# Side-chain choices for a minibinder against ribosomal protein uL6

A helical leucine stood out at this site on large ribosomal subunit protein uL6, offering a hydrophobic surface in a region rich in arginine and lysine. The starting design was a three-helix minibinder of 71 residues.

Target sequence: MARIGKKPIQVPDKVKVSYTDRCITVSSDKGVLSRTVQGDVDLEIKEDHIHVVAGSENRKVLALQGLYRSLVNNMVQGVSTGFSRSLEINGIGYRVELNGQTVVLNIGYSHPINFELPDGVTAKVEKNVLTLASIDKELLGQTAASIRKLRPPEPYKGRGIKYTDEHIQRKAGKTK

Starting binder: ENFVQMFVRLADKLFDAADKIIEKAREAGIDEEEVEEIEDELYQRVIDLLNYLADNPDKAWELADWLDANQ

Co-folded model of the target and the binder:
């Protein structure tokens, strides 16, 4: 099924797009992102939108079509408005601080954990909430996941690092 | 491993899991017309999940990490 992958990507007037040698570049006043398109998919660049074209109807190629539709759309949105992701550090004695480009976490280890933010990701800390920001959604997601992985939430008390918008599923066995 | 490589690996695992379910349906003697309906539904659900993961890179990395830890 390729319904989502075939949806055109809308390109705002303020975003410039180029596509050369299978490398798409999007740019704006906020910055520049580039990505090489891999696999049996390609891009059609039009004046105000982009199509991702699948080379076959193979299910894995259709999955790549959807992937690149999302990746390119994220690039356009990233240089347009940017992205942010917030994490909560929950637990008695747990703390988060920011020291320049280093996130310092006291999360139950014998010493603080120093997490170096990659270039292109910025952060701020307010109480127990760490907010990350980037124009690169995939880098932001990887950075957020890497931090959460240091101490994922416990199943019962929820101690650890969680996304602020993580939904706690109500118990299916409690009631119907 | 970059995001595209990880995504392709997730897709392979999810489609393989769907294929196993379809094979079990055939082994149970389910009518081929009904198997085709099950196959279409499962593949659509895999595609929907993959599209969700493509739009939510943090969740995609978390799933990949979980699968690696629980091999």
């Amino acid at each position: 099924m390729a319904r989502i992958g075939k949806k055109p990507i809308q390109v705002p007037d303020k975003v410039k797009v180029s596509y050369t040698d299978r490398c798409i570049t999007v740019s704006s006043d906020k910055g520049v992102l580039s990505r090489t398109v891999q696999g049996d998919v390609d891009l059609e660049i039009k004046e105000d939108h982009i199509h991702v074209v699948a080379g076959s109807e193979n299910r894995k190629v259709l999955a790549l079509q959807g992937l690149y539709r999302s990746l390119v759309n994220n690039m356009v949105q990233g240089v347009s408005t940017g992205f942010s992701r917030s994490l909560e550090i929950n637990g008695i004695g747990y703390r988060v601080e920011l020291n320049g480009q280093t996130v310092v976490l006291n999360i139950g280890y014998s010493h603080p954990i120093n997490f170096e933010l990659p270039d292109g990701v910025t952060a701020k800390v307010e109480k127990n909430v760490l907010t990350l920001a980037s124009i690169d959604k995939e880098l932001l997601g990887q950075t957020a996941a890497s931090i959460r992985k240091l101490r994922p939430p416990e199943p019962y008390k929820g101690r650890g690092i969680k996304y602020t918008d993580e939904h706690i599923q109500r118990k299916a066995g409690k009631t119907k | 491993e970059n995001f595209v490589q990880m995504f392709v690996r997730l897709a392979d695992k999810l489609f393989d899991a769907a294929d196993k379910i379809i094979e079990k349906a055939r082994e149970a003697g389910i009518d081929e017309e009904e198997v085709e309906e099950i196959e279409d539904e499962l593949y659509q659900r895999v595609i929907d999940l993959l599209n969700y993961l493509a739009d939510n890179p943090d969740k995609a990395w978390e799933l990949a990490d979980w699968l690696d830890a629980n091999q």

That leucine, target Leu67, lay against binder Phe3, Phe7 and Ala54. Each variant was made from the best design up to that point, called the working design, and compared with it. All structures and binding effects described here were computed, not observed in experiments.

## Helix 2 opposite target Ala63 and Arg59

Changing binder leucine 50 to methionine gave a poorer predicted binder. Leu50 had only grazed target Ala63, and methionine settled against it more fully. Over on helix 3, however, the binder lost packing with target Arg85, Arg148 and Lys149, which may have outweighed the local gain. Leucine stayed.

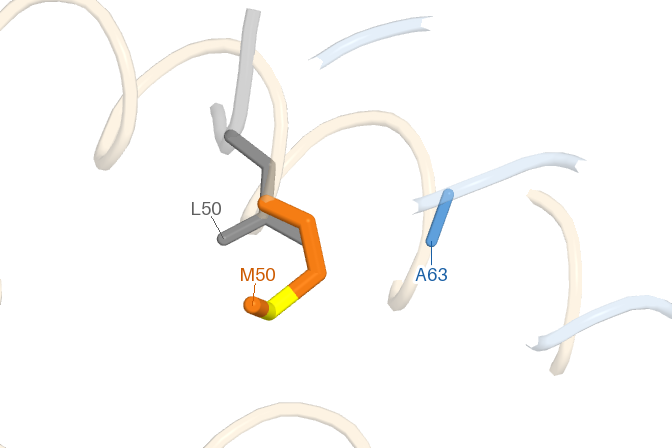
Binder leucine 50 to methionine beside target Ala63, with the old side chain in gray, the new one in orange and the target in blue. Only one of the repeated predictions is pictured each time, with dashes for its possible hydrogen bonds; the text goes by what most predictions agree on, which may be fewer bonds.

Tyrosine 43 to tryptophan, also on binder helix 2, produced a better predicted binder and became the working design. Both rings rested against target Arg59. A larger aromatic face may suit arginine's guanidinium group, but the contacts offered no clear explanation: the only change was that binder Asp58 stopped packing against target Arg85.

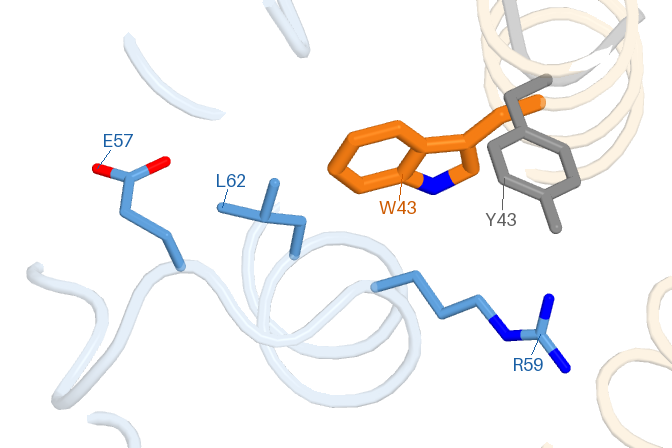
Binder tyrosine 43 to tryptophan, with target Glu57, Arg59 and Leu62.

Taking that tryptophan 43 to aspartate made a far better predicted binder, and the substitution was kept. Aromatic packing gave way to a salt bridge with target Arg59, while binder Phe15 gained contact with target Lys60. The arginine seemed to prefer a compact polar partner to either ring.

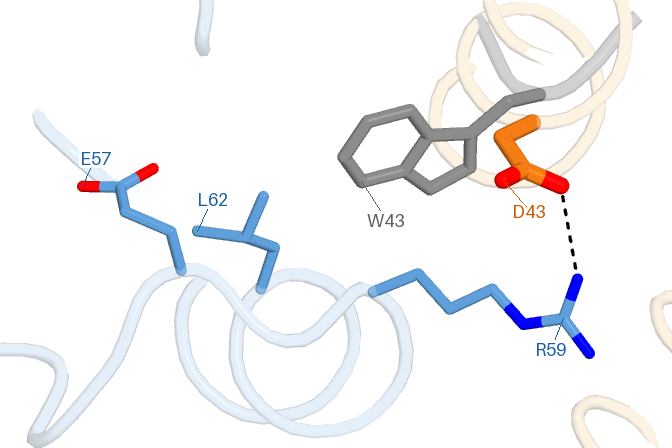
Binder tryptophan 43 to aspartate, near target Glu57, Arg59 and Leu62.

## The end of helix 2 and the face of helix 3

A variant combining binder alanine 54 to leucine with glutamate 62 to leucine was a far poorer predicted binder and was dropped. Leu54 kept the contact with target Leu67 and added Gly66 and Ser70, including a backbone hydrogen bond to the serine. Binder Leu62 lay against target Ala145, Arg148 and Tyr163 but could not replace glutamate's hydrogen bond to the tyrosine. Binder Ile47 and Pro57 also lost touch with target Leu62 and Glu138, respectively. Either added bulk or lost polarity could have been responsible.

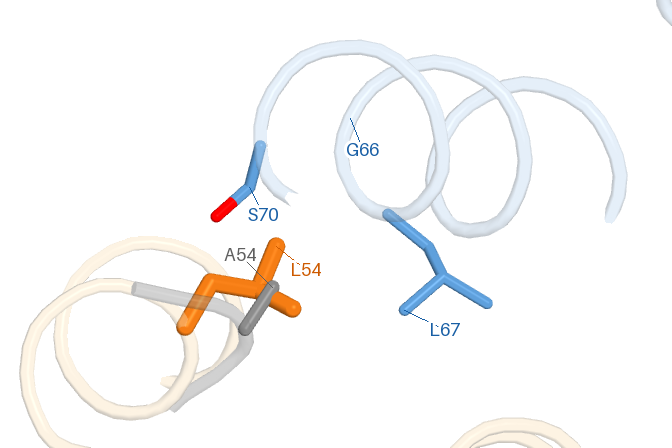
Binder alanine 54 to leucine, against target Gly66, Leu67 and Ser70.

On binder helix 3, aspartate 58 to alanine together with lysine 59 to glutamate yielded a better predicted binder. Ala58 surrendered a salt bridge to target Arg85 but still touched Gly141 and Tyr163. Glu59 took over that bridge, replacing a lysine that had held positive charge near the arginine. Relief of repulsion was a plausible reason, though neither substitution was tested alone. Both entered the working design.

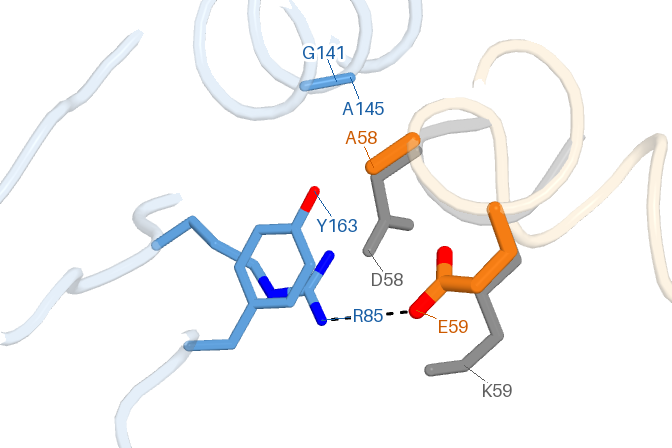
Binder aspartate 58 to alanine and lysine 59 to glutamate, with target Arg85, Gly141, Ala145 and Tyr163.

A much poorer predicted binder came from aspartate 55 to tyrosine, at the end of binder helix 2. The tyrosine reached target Ile4, Ser70 and Asn73 and formed a hydrogen bond with Arg69. The backbone hydrogen bond to target Lys137 survived, but the salt bridge to that lysine disappeared. The new contacts apparently could not make up for the charge pair, so aspartate remained.

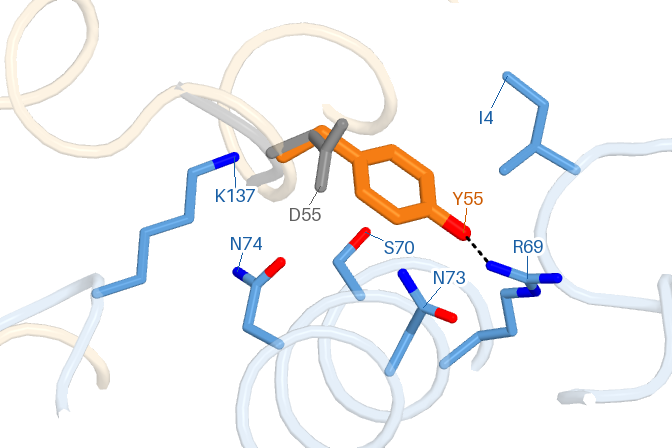
Binder aspartate 55 to tyrosine, among target Ile4, Arg69, Ser70, Asn73 and Lys137.

Pairing binder aspartate 55 to threonine with alanine 58 to lysine also made a far poorer predicted binder. Thr55 only brushed target Ser70 and Lys137, losing both bonds to the lysine. Lys58 gave up alanine's packing and brought a positive charge close to target Arg148. Binder Phe3 and Pro57 lost contact with target Glu138 as well, and Pro57 with Lys137. Both substitutions looked unfavorable, and neither was kept.

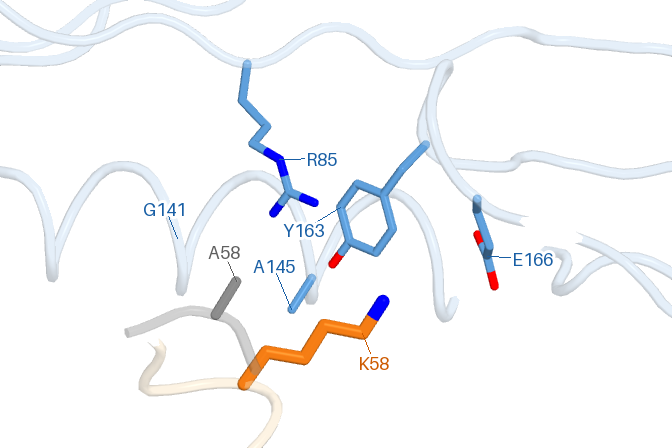
Binder alanine 58 to lysine, with target Arg85, Gly141, Ala145, Tyr163 and Glu166.

## Around target Leu67 and Lys137

With phenylalanine 7 to leucine and phenylalanine 15 to isoleucine on helix 1, the design became a far poorer predicted binder. Binder Leu7 held target Leu67 but lost Ala63, and binder Ile15 held target Lys60 but lost Arg59. Binder Phe3 and Val4 also came away from Leu67. On helix 2, Ile47 shifted from target Leu62 to Ala63, and Asp43 added packing against target Arg59. The smaller side chains probably covered this surface less well, although their effects could not be separated. Both rings were retained.

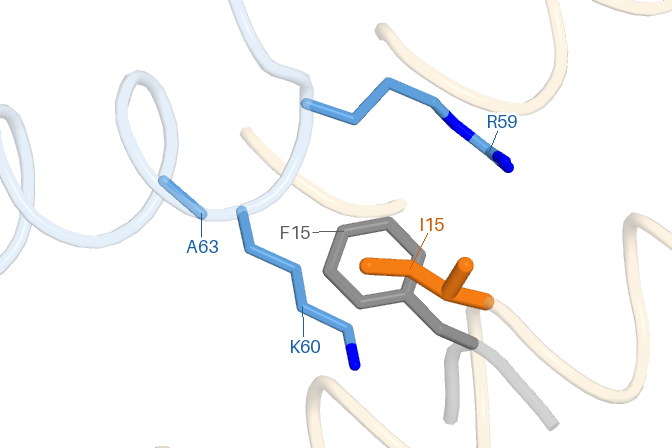
Binder phenylalanine 15 to isoleucine, beside target Arg59, Lys60 and Ala63.

Binder aspartate 55 to proline resulted in a far poorer predicted binder and was set aside. Proline rested on target Ser70 and preserved the backbone hydrogen bond to Lys137, but like tyrosine it forfeited the salt bridge. That shared loss was a likely cause, and proline's constrained backbone may also have strained the helix end.

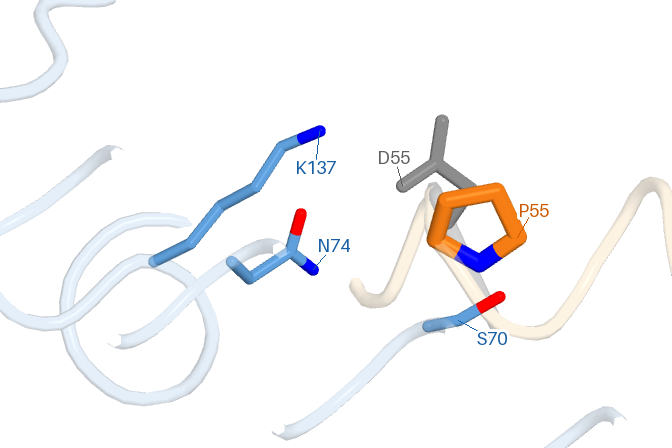
Binder aspartate 55 to proline, with target Ser70, Asn74 and Lys137.

The variant carrying phenylalanine 3 to isoleucine, early in binder helix 1, was a poorer predicted binder. The ring had spanned target Leu67, Leu71 and Glu138, whereas isoleucine reached only Glu138. Binder Asp55 also traded its salt bridge with target Lys137 for a hydrogen bond to Ser70. Isoleucine appeared too short to cover the leucine pair, and Phe3 stayed.

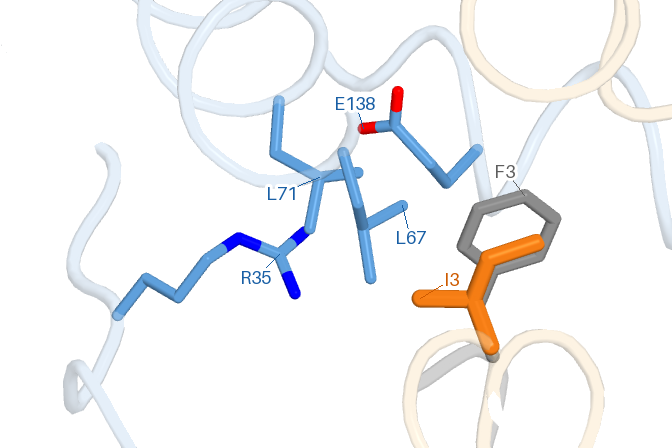
Binder phenylalanine 3 to isoleucine, near target Arg35, Leu67, Leu71 and Glu138.

Substituting binder valine 4 to tryptophan along with aspartate 19 to glutamate led to a much poorer predicted binder, which was discarded. Trp4 left target Leu67 for Gln38, Leu64 and Tyr68, making a hydrogen bond to the tyrosine. Either acid at position 19 formed a salt bridge with target Arg59. The contacts changed most around the bulky indole, but a cost from the longer acid could not be excluded.

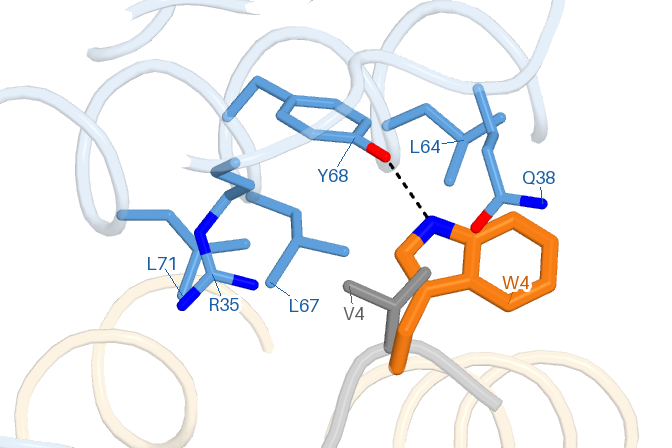
Binder valine 4 to tryptophan, with target Gln38, Leu64, Leu67 and Tyr68.

Binder valine 4 to isoleucine made neither a better nor a poorer predicted binder. The slightly longer side chain maintained contact with target Leu67 and extended to Leu71. The position evidently had room for another carbon without benefiting from it, and the working design kept valine.

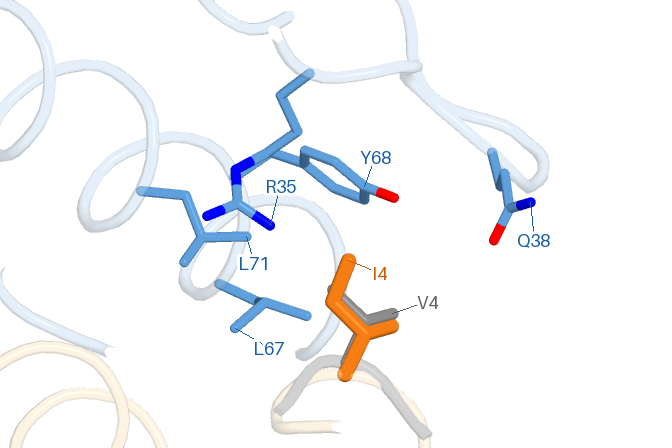
Binder valine 4 to isoleucine, alongside target Leu67, Tyr68 and Leu71.

## Polar contacts on helix 2 and the N-terminus

Together, binder aspartate 43 to serine and aspartate 55 to glutamate gave a poorer predicted binder and were not adopted. Ser43 had no lasting contact with the target, so its bridge to Arg59 was gone. Glu55 kept the backbone hydrogen bond to target Lys137, but packed and hydrogen-bonded with Ser70 in place of the salt bridge. Conserving the charge had not conserved the pairing, and either missing bridge could have mattered.

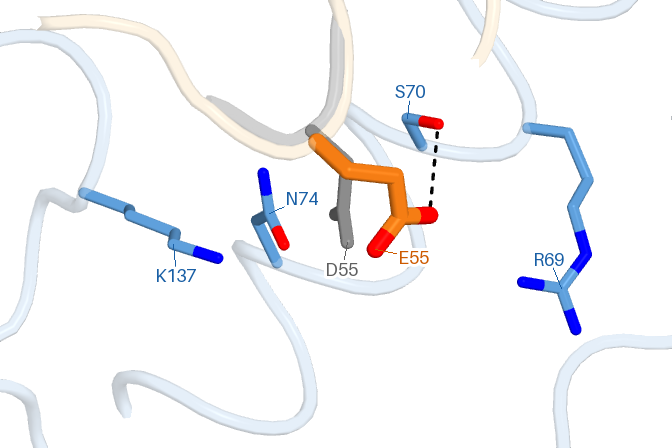
Binder aspartate 55 to glutamate, with target Arg69, Ser70, Asn74 and Lys137.

At the binder's N-terminus, glutamate 1 to aspartate left predicted binding essentially unchanged. Glu1 had skimmed target Gln142, while Asp1 formed a salt bridge with target Arg35. A charge pair on a presumably mobile chain end may contribute little, and this one was not carried forward.

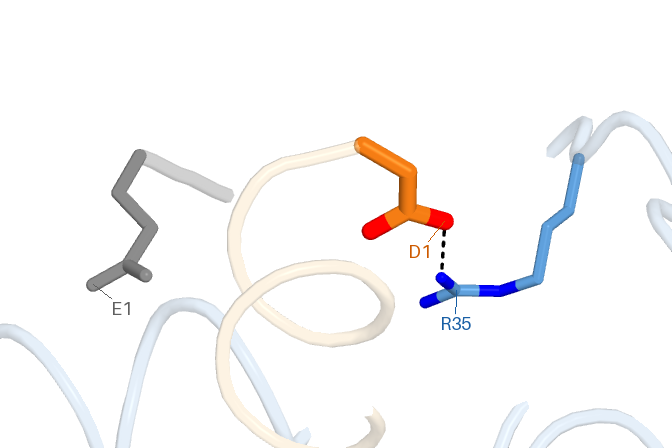
Binder glutamate 1 to aspartate near target Arg35, with the old binder superimposed on the new pose.

Binder aspartate 43 to serine, this time with aspartate 55 to threonine, produced a far poorer predicted binder and was rejected. Ser43 scarcely reached target Arg59. Thr55 sat against target Ser70 and retained the backbone hydrogen bond to Lys137, but both salt bridges were again absent. Since the earlier Ser43 variant had fallen less, glutamate seemed better tolerated than threonine at position 55.

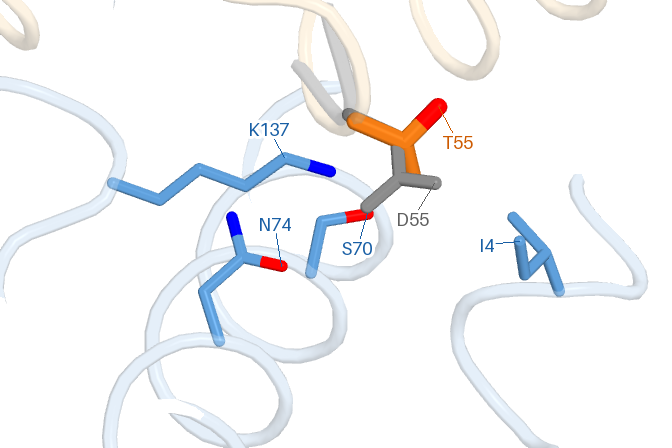
Binder aspartate 55 to threonine, among target Ile4, Ser70, Asn74 and Lys137.

Binder alanine 25 to leucine plus aspartate 43 to asparagine gave a comparable predicted binder, leaving the working design as it was. Position 25, on helix 1, made no sustained target contact with either side chain. Asn43 replaced the salt bridge to target Arg59 with a hydrogen bond. A neutral polar partner might therefore suffice there, unless Leu25 masked a loss.

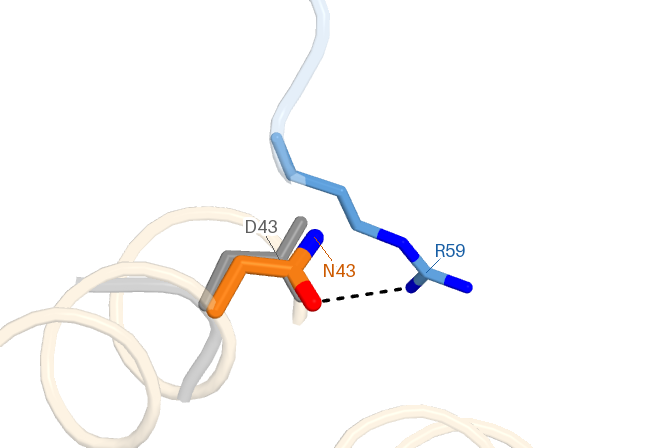
Binder aspartate 43 to asparagine, facing target Arg59.

## The whole interface

The best design carried tyrosine 43 to aspartate, aspartate 58 to alanine and lysine 59 to glutamate. It was a far better predicted binder than the start, with a confidently modelled interface.

Final binder: ENFVQMFVRLADKLFDAADKIIEKAREAGIDEEEVEEIEDELDQRVIDLLNYLADNPAEAWELADWLDANQ

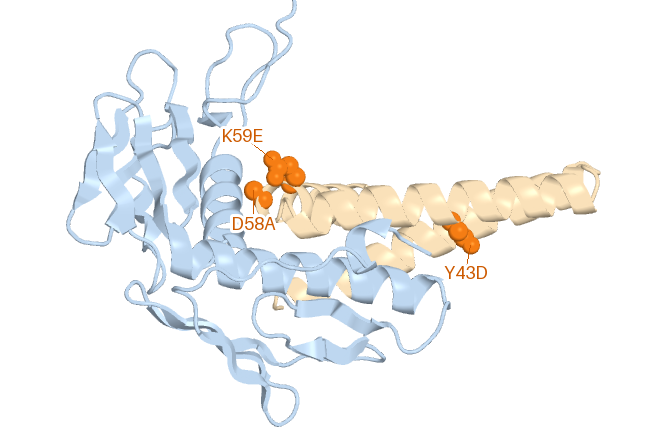
The final complex, with the target in pale blue, the binder in pale orange and side chains that differ from the start as orange spheres.

The predictions favored hydrophobic cover for the target helix bearing Ala63, Leu67 and Leu71. That meant phenylalanine at binder position 3, valine or isoleucine at 4 and, judged as a pair, phenylalanines at 7 and 15, the latter lying over target Arg59 and Lys60.

Around that patch, they favored well-placed partners for the target's basic residues. Binder position 43 did best with aspartate, or possibly asparagine, facing Arg59. Position 55 preferred aspartate, paired with Lys137, and binder Ala58 with Glu59 suited the surface around Arg85. Binder Asp12, Asp19, Glu62 and Asp65 supplied further salt bridges, though their individual worth was untested.

The predictions argued against shrinking the helix 1 rings, replacing binder Asp55 or putting methionine at 50. Combined substitutions also cast doubt on lysine at 58 or 59, large side chains at 4 or 54, serine at 43 and leucine at 62. Added contacts generally did not make a better predicted binder when they displaced the packing on target Leu67 or the pairing with Lys137.